Scientist: The target is a RimJ/RimL family protein N-acetyltransferase from Amphibacillus, possibly one domain of it.

Target sequence: MIKLEYFNESDFPQFIKWCEQMTEAELFQWAGSELVHPIHYEKLKAYIEGANSAYSERYIYRVVDLKLNKVIGHLQLAAVNHSQSNARISRVLIADKSLRGKGYGQQIILRACRIIFDQFGLHRASLGVFDFNVSAVKCYEKIGFKQEGLLREARKVGDVYWNLYEMGMLEHEWMSIKSSWEDTVK

Starting minibinder: MKIKFNLDNGDNLNDISEALMEIFGLTEDEVFKLFKEARKKYKSKEEYRKFIKMLKELLKEILKR

Folding the sequences together gives this model.
């Protein structure tokens, strides 16, 4: 069981420690180009600037494990477009590798969908996932996201280019499946 | 009972949500529905921000009592 809480300055020391343990490629997989090494206090202050107000275009969360009473990850709802009624789920992180593969990623995405569709009342949620992250692709499809395209060689990382799946879900699709996930998100 | 919100921290929906649940015993789903309906009713940024500010000030007044 997890809870999403707004990310703030009190989270910076732990977040920096998490990032320092990552290579540039590992960081890029979840953070993209917005957060690149070095990750320090002033960069994170800029990162949260303007986020999390009632009518924001960005919402940035820490992921709290309620059983452990511990911050375990990160999430951003990016490009929240109120007039076009869509938002993007971005920068999903489960920091402790020993916690991966235990359903936390699924819980994060389901909670993000609840915010986008049930709280904000938006029409569409989208996300990107690199094609080599097969487990994440399968997870998002199981939740109900549909693949909408593959952006071939869309991101340069070092000397190689990565392919990015674009995936989306519509409000009516969420409404048809959300009761089946009720025990998972509550 | 722990109150985990700060209504003096701007127009933060997270703090307003916690206050609504604590003061009125609302479930998270009921609070989400309230905000969803408000988004439909107050379609401009200015109208929505006015509603949120009004709601926050009402909650602050109730807590004084």
């Amino acid at each position: 069981m997890i809870k999403l809480e707004y990310f703030n300055e009190s989270d910076f020391p732990q977040f920096i420690k998490w990032c320092e343990q990552m290579t540039e490629a590992e960081l890029f997989q979840w953070a993209g180009s917005e957060l690149v090494h070095p990750i320090h206090y002033e960069k994170l202050k800029a990162y949260i600037e303007g986020a999390n107000s009632a009518y924001s275009e960005r919402y940035i969360y820490r992921v709290v494990d309620l059983k452990l009473n511990k911050v375990i990850g990160h999430l951003q709802l990016a490009a929240v477009n109120h007039s076009q009624s869509n938002a993007r789920i971005s920068r999903v992180l489960i920091a402790d590798k020993s916690l991966r593969g235990k359903g936390y990623g699924q819980q994060i995405i389901l909670r993000a969908c609840r915010i986008i569709f049930d709280q904000f009342g938006l029409h569409r949620a989208s996300l990107g996932v690199f094609d080599f992250n097969v487990s994440a692709v399968k997870c998002y499809e199981k939740i109900g996201f549909k693949q909408e395209g593959l952006l071939r060689e869309a991101r340069k990382v070092g000397d190689v280019y990565w392919n990015l799946y674009e995936m989306g879900m519509l409000e009516h699709e969420w409404m048809s499946i959300k009761s089946s996930w009720e025990d998972t998100v509550k | 009972m722990k109150i985990k919100f700060n209504l003096d921290n701007g127009d933060n929906l997270n703090d307003i949500s916690e206050a609504l649940m604590e003061i009125f015993g609302l479930t998270e789903d009921e609070v989400f529905k309230l905000f969803k309906e408000a988004r439909k009713k107050y379609k401009s940024k200015e109208e929505y921000r006015k509603f949120i500010k009004m709601l926050k000030e009402l909650l602050k007044e109730i807590l004084k009592r």

Colleague: All structures and binding outcomes here are computed, and none has been checked by experiment.

Scientist: What happens with N14→Q, M21→E and R39→F in the binder?

Colleague: They bring a predicted gain, and this variant becomes the parent. In helix 1, N14 rests against target Y6; the longer Q14 also reaches E5 and hydrogen-bonds to the Y6 backbone. In helix 2, F39 gives up arginine's hydrogen bond to target H82 but keeps contact with H82 and F120 and adds Y55, so a ring plausibly suits this aromatic patch. Position 21 has no lasting contact either way. No single replacement can take the credit.

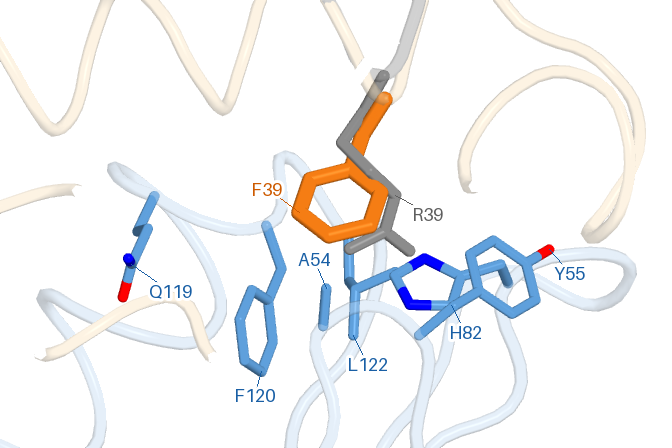
R39→F near target Y55, H82 and F120, with the old side chain gray, the new one orange and target residues blue. Here and below, any dashes link polar atoms that lie close in one sampled model; the discussion ignores those that don't recur across predictions.

Scientist: How about Q14→Y with K33→R?

Colleague: That is a poorer predicted binder than the parent. Y14 extends to target K3 and hydrogen-bonds to E5, but loses the bond to the Y6 backbone, which may matter more. Position 33 only grazes target D118 with either side chain. Binder R49 picks up contacts with target S53 and A54, without saving the variant.

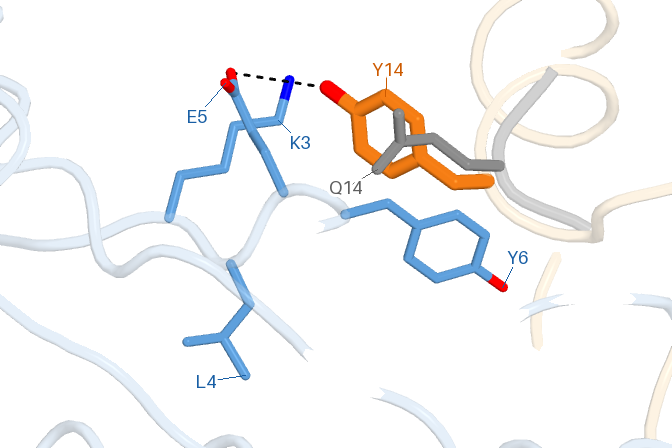
Q14→Y beside target K3, L4, E5 and Y6.

Scientist: And D29→L with F39→P?

Colleague: The predicted loss is large, with no reliable placement on the target. Leucine cannot form D29's salt bridge to target R114. Proline removes the ring lying against target Y55, H82 and F120 and, lacking a backbone NH, may also distort helix 2.

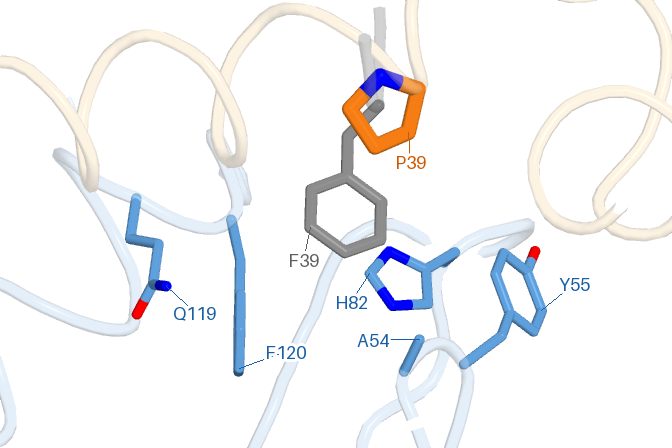
F39→P overlaid on the parent's pose, near target Y55, H82 and F120.

Scientist: What do L13→I and D29→F do?

Colleague: The calculation strongly disfavors them and finds no convincing complex. L13, in helix 1, sits against target A54, and isoleucine's branch near the backbone could fit less well there. F29 again removes the charge paired with target R114, a plausible shared cause with the previous variant.

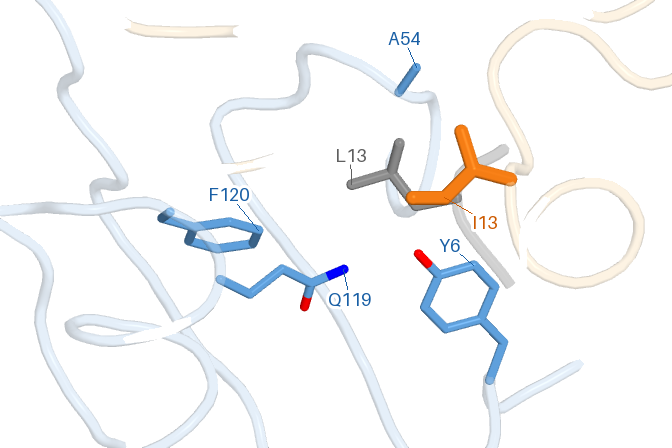
L13→I overlaid on the parent's pose, near target Y6, A54, Q119 and F120.

Scientist: Suppose we take M1→A and F39→Y.

Colleague: Predicted binding is essentially unchanged, so the parent stays. Y39 keeps the contacts with target Y55, H82 and F120 and adds Q119, suggesting that either ring serves. A1 drops methionine's faint contact with target N69, while binder R49 again engages target S53 and A54.

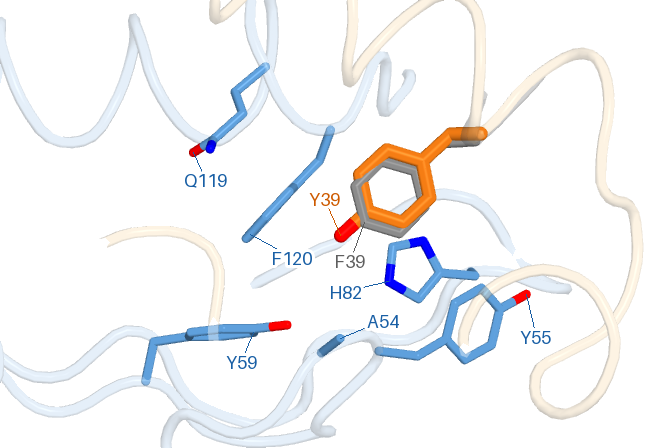
F39→Y among target Y55, H82, Q119 and F120.

Scientist: Where does E28→G with K33→R leave us?

Colleague: Far less likely to bind, by the model, which cannot settle on a pose. E28 forms salt bridges from helix 2 to target R111 and R114. Glycine erases them and tends to loosen helices. That seems a likelier cause than R33, which keeps its charge and appeared earlier in a variant that still docked.

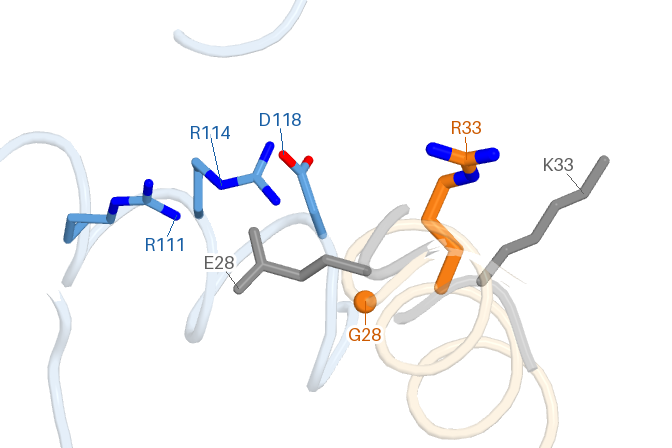
E28→G and K33→R overlaid on the parent's pose, near target R111, R114 and D118.

Scientist: What about Q14→E and F35→Y?

Colleague: The pair gives a predicted loss. E14 retains glutamine's contacts, including the bond to the target's Y6 backbone, and Y35 lies against target Q119 as F35 does. Binder F32 loses touch with target I115, but the contacts explain little else. A negative charge beside target E5 may be unwelcome.

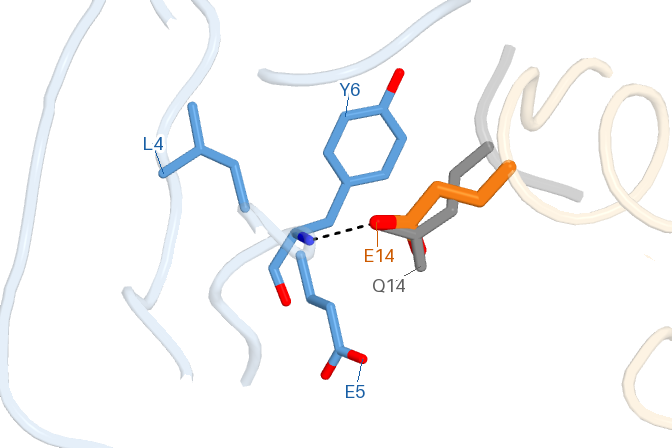
Q14→E beside target L4, E5 and Y6.

Scientist: How do L13→P, F39→K and K45→I fare?

Colleague: They make a much poorer predicted binder, with no dependable docking. Proline may disrupt helix 1 where L13 meets target A54. K39 puts a flexible, charged chain in the aromatic patch, and I45 substitutes a short, branched one for the lysine that reaches target Y55 from helix 3. Their effects cannot be separated.

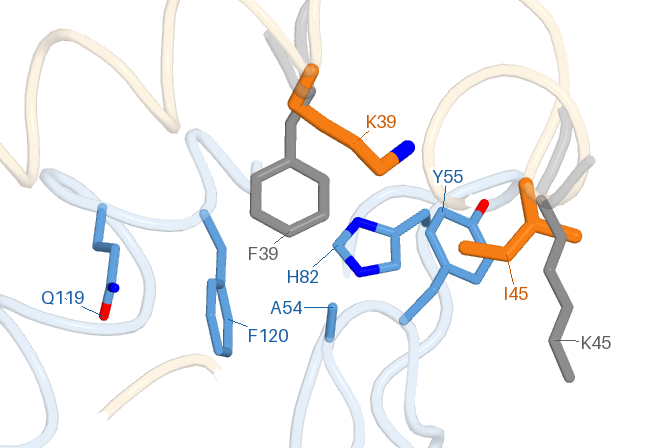
F39→K and K45→I overlaid on the parent's pose, near target Y55, H82 and F120.

Scientist: And N12→D together with K36→Y?

Colleague: A steep predicted loss follows, and the binding position becomes uncertain. K36, in helix 2, lies along target D118 and G121, forms a salt bridge with E171 and makes a backbone hydrogen bond with Q119. Tyrosine could keep that backbone bond, but not the charge pairing. D12 also adds charge where the loop's N12 meets target Y6.

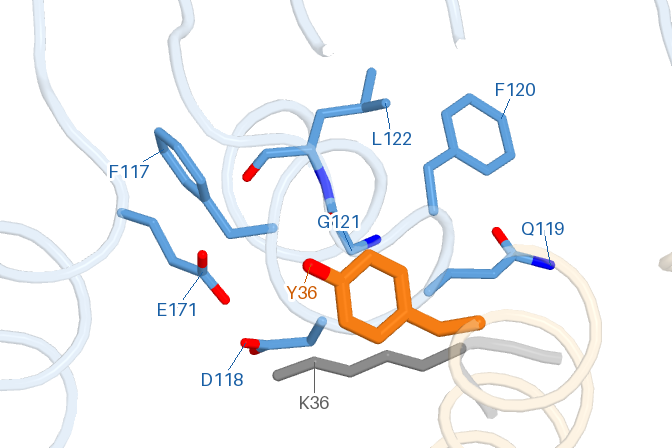
K36→Y overlaid on the parent's pose, near target D118, Q119, G121 and E171.

Scientist: What comes of I3→R, Q14→M and F32→Y?

Colleague: This variant is heavily disfavored by the calculation and has no trustworthy pose. F32 nestles against R114, I115, D118 and Q119 on a target helix, where an added hydroxyl might lack room or a partner. M14 gives up the amide suited to hydrogen bonding with the target's Y6 backbone, while I3 only brushes target E5 in the parent.

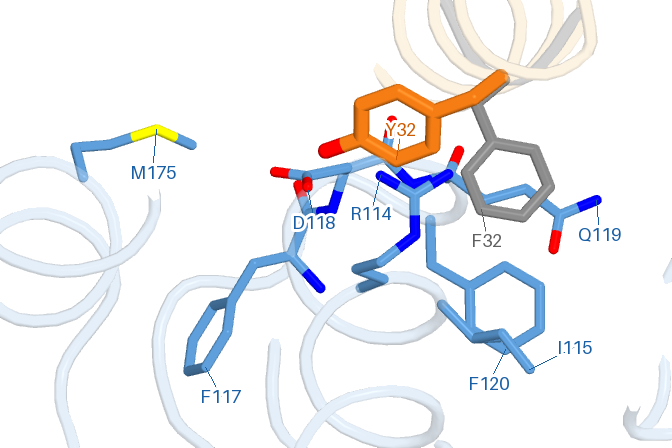
F32→Y overlaid on the parent's pose, near target R114, I115, D118 and Q119.

Scientist: Consider E18→Q, E28→D and F32→L.

Colleague: Binding becomes much less likely by the model, which places the binder nowhere with confidence. D28 keeps its charge but may fall short of target R111 and R114, and L32 lacks the flat ring that covers the target helix. Q18 neutralizes a residue only lightly touching target K3 in this parent. Chemically similar replacements can still change reach and shape.

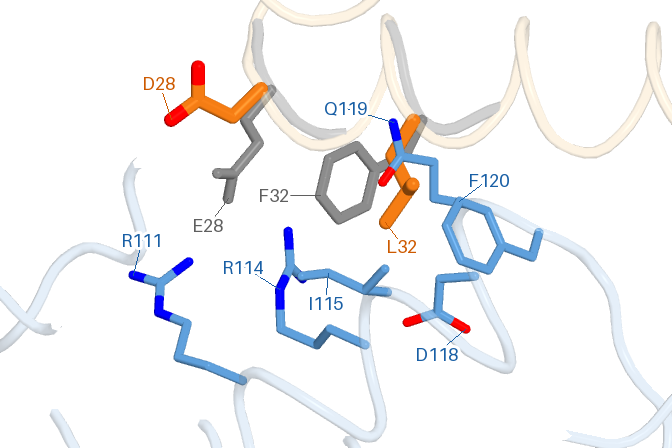
F32→L and E28→D overlaid on the parent's pose, near target R111, R114, I115 and Q119.

Scientist: What about E28→I, K36→I and S44→D?

Colleague: The result is a large predicted loss, without a credible complex. The isoleucines remove helix 2's salt bridges to target R111, R114 and E171, and probably offer these charged residues little in return. S44, in a loop, only skims target Y55, so its part is unclear.

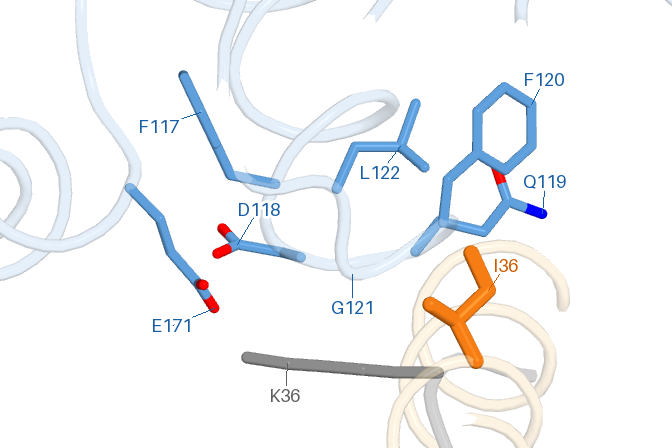
K36→I overlaid on the parent's pose, near target D118, G121 and E171.

Scientist: How does the binder take L13→F, Q14→N and I52→M?

Colleague: It is a poorer predicted binder. F13 meets target Q119 instead of A54, and the shorter N14 bonds to the target backbone at L4 instead of Y6. M52, in helix 3, preserves contact with target A54. Binder D11 and R49 gain contacts with target S53 and A54 respectively, but D11 loses its backbone bond to A54, and binder F35 leaves target Q119. The bulkier F13 may be shifting the fit.

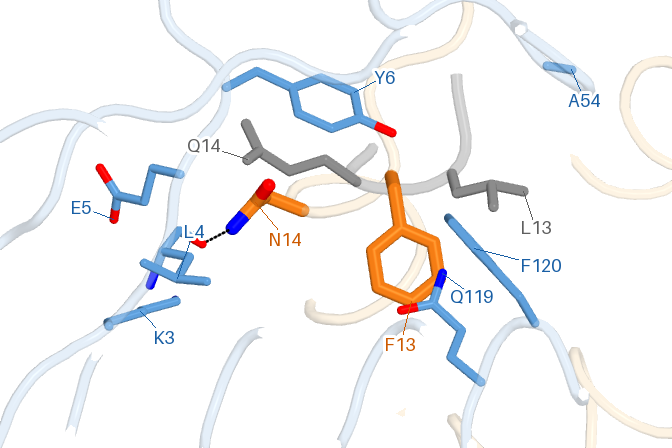
Q14→N and L13→F near target L4, Y6, A54 and Q119.

Scientist: And D11→L with E47→A?

Colleague: The calculation favors this variant, which becomes the parent. In the loop, L11 keeps D11's hydrogen bond to target A54, which joins backbone to backbone. Position 47, in helix 3, has no persistent target contact before or after. Binder R49 gains a hydrogen bond to target S53 and contact with A54, but those also appear in variants that do not improve, so the contacts leave the gain largely unexplained.

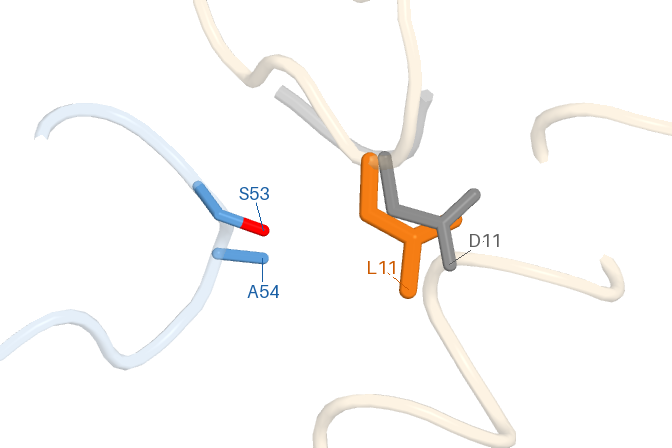
D11→L beside target S53 and A54.

Scientist: What do F32→Y and K33→E do to this parent?

Colleague: They cause a severe predicted loss and leave the docking unresolved. Y32 again adds a hydroxyl against the target helix around I115, and E33 brings a negative charge near target D118. Both variants carrying Y32 fare this way, which casts suspicion on it without isolating it.

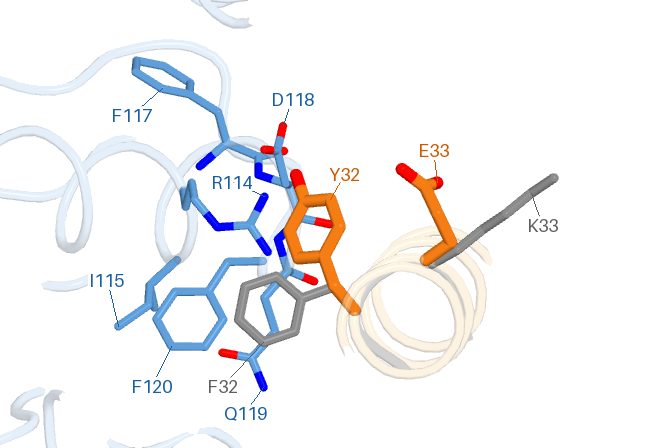
F32→Y and K33→E overlaid on the parent's pose, near target R114, I115, D118 and Q119.

Scientist: How about E18→D and K45→A?

Colleague: By the model, that variant is less likely to bind. In this parent, E18 in helix 1 forms a salt bridge with target K3, which the shorter D18 hardly reaches. A45 still touches target Y55, though with less side chain to offer, and binder R49 loses its hydrogen bond to target S53. Lost reach could matter at either position.

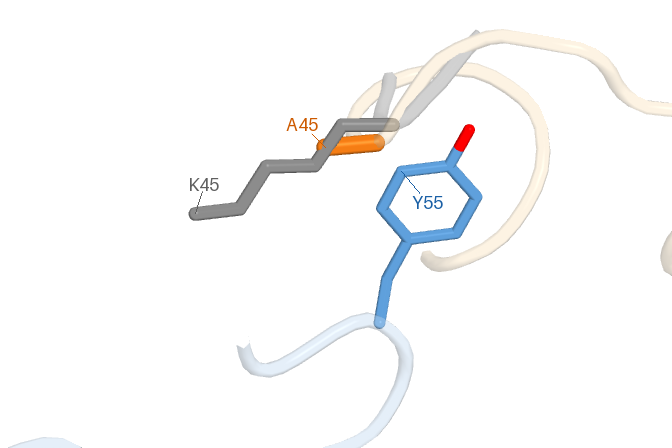
K45→A beside target Y55.

Scientist: And D29→E with K45→E?

Colleague: These are sharply disfavored by the calculation, with no well-defined binding mode. E29 keeps the charge, but its extra length may misalign the salt bridge to target R114. E45 reverses the charge beside target Y55. Either could be responsible.

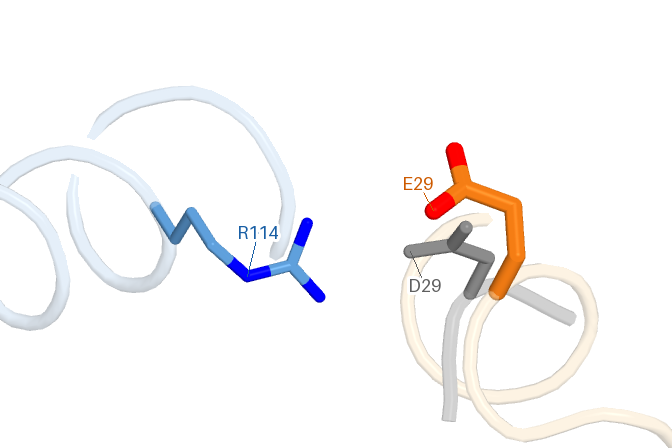
D29→E overlaid on the parent's pose, beside target R114.

Scientist: Which design comes out best overall?

Colleague: The one carrying D11→L, N14→Q, M21→E, R39→F and E47→A. It is a far better predicted binder than the start, with a confidently modelled interface.

Final sequence: MKIKFNLDNGLNLQDISEALEEIFGLTEDEVFKLFKEAFKKYKSKEAYRKFIKMLKELLKEILKR

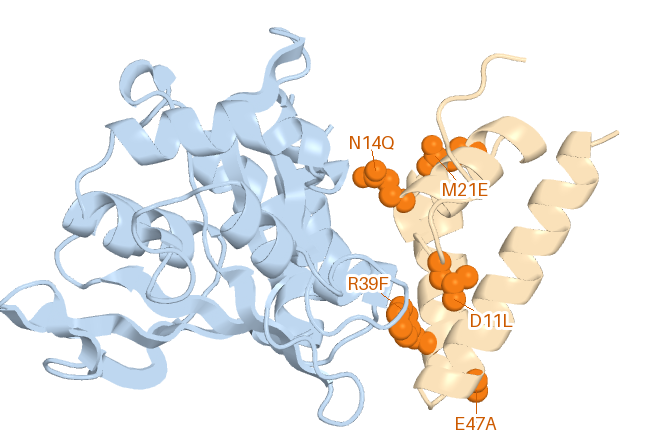
The final complex, with the target pale blue, the binder pale orange and side chains that differ from the start as orange spheres.

Scientist: So what does this target want from a binder?

Colleague: On helix 2, the predictions favor acidic E28 and D29 facing target R111 and R114, basic K36 facing E171, and F32 and F35 against the helix bearing I115 and Q119. At binder position 39 they favor phenylalanine or tyrosine, beside target Y55, H82 and F120.

Along the target's strand, they favor Q14 bonding to the Y6 backbone, N12 beside Y6, and E18 reaching K3. The target's S53 to Y55 loop is met by the binder's backbone at 11, aliphatic L13 and I52, aromatic Y48, and the long K45 and R49.

They disfavor variants that remove or resize the salt-bridging side chains, alter F32, or put proline or glycine into the contacting helices. Since the replacements always come in groups, each individual preference remains an inference.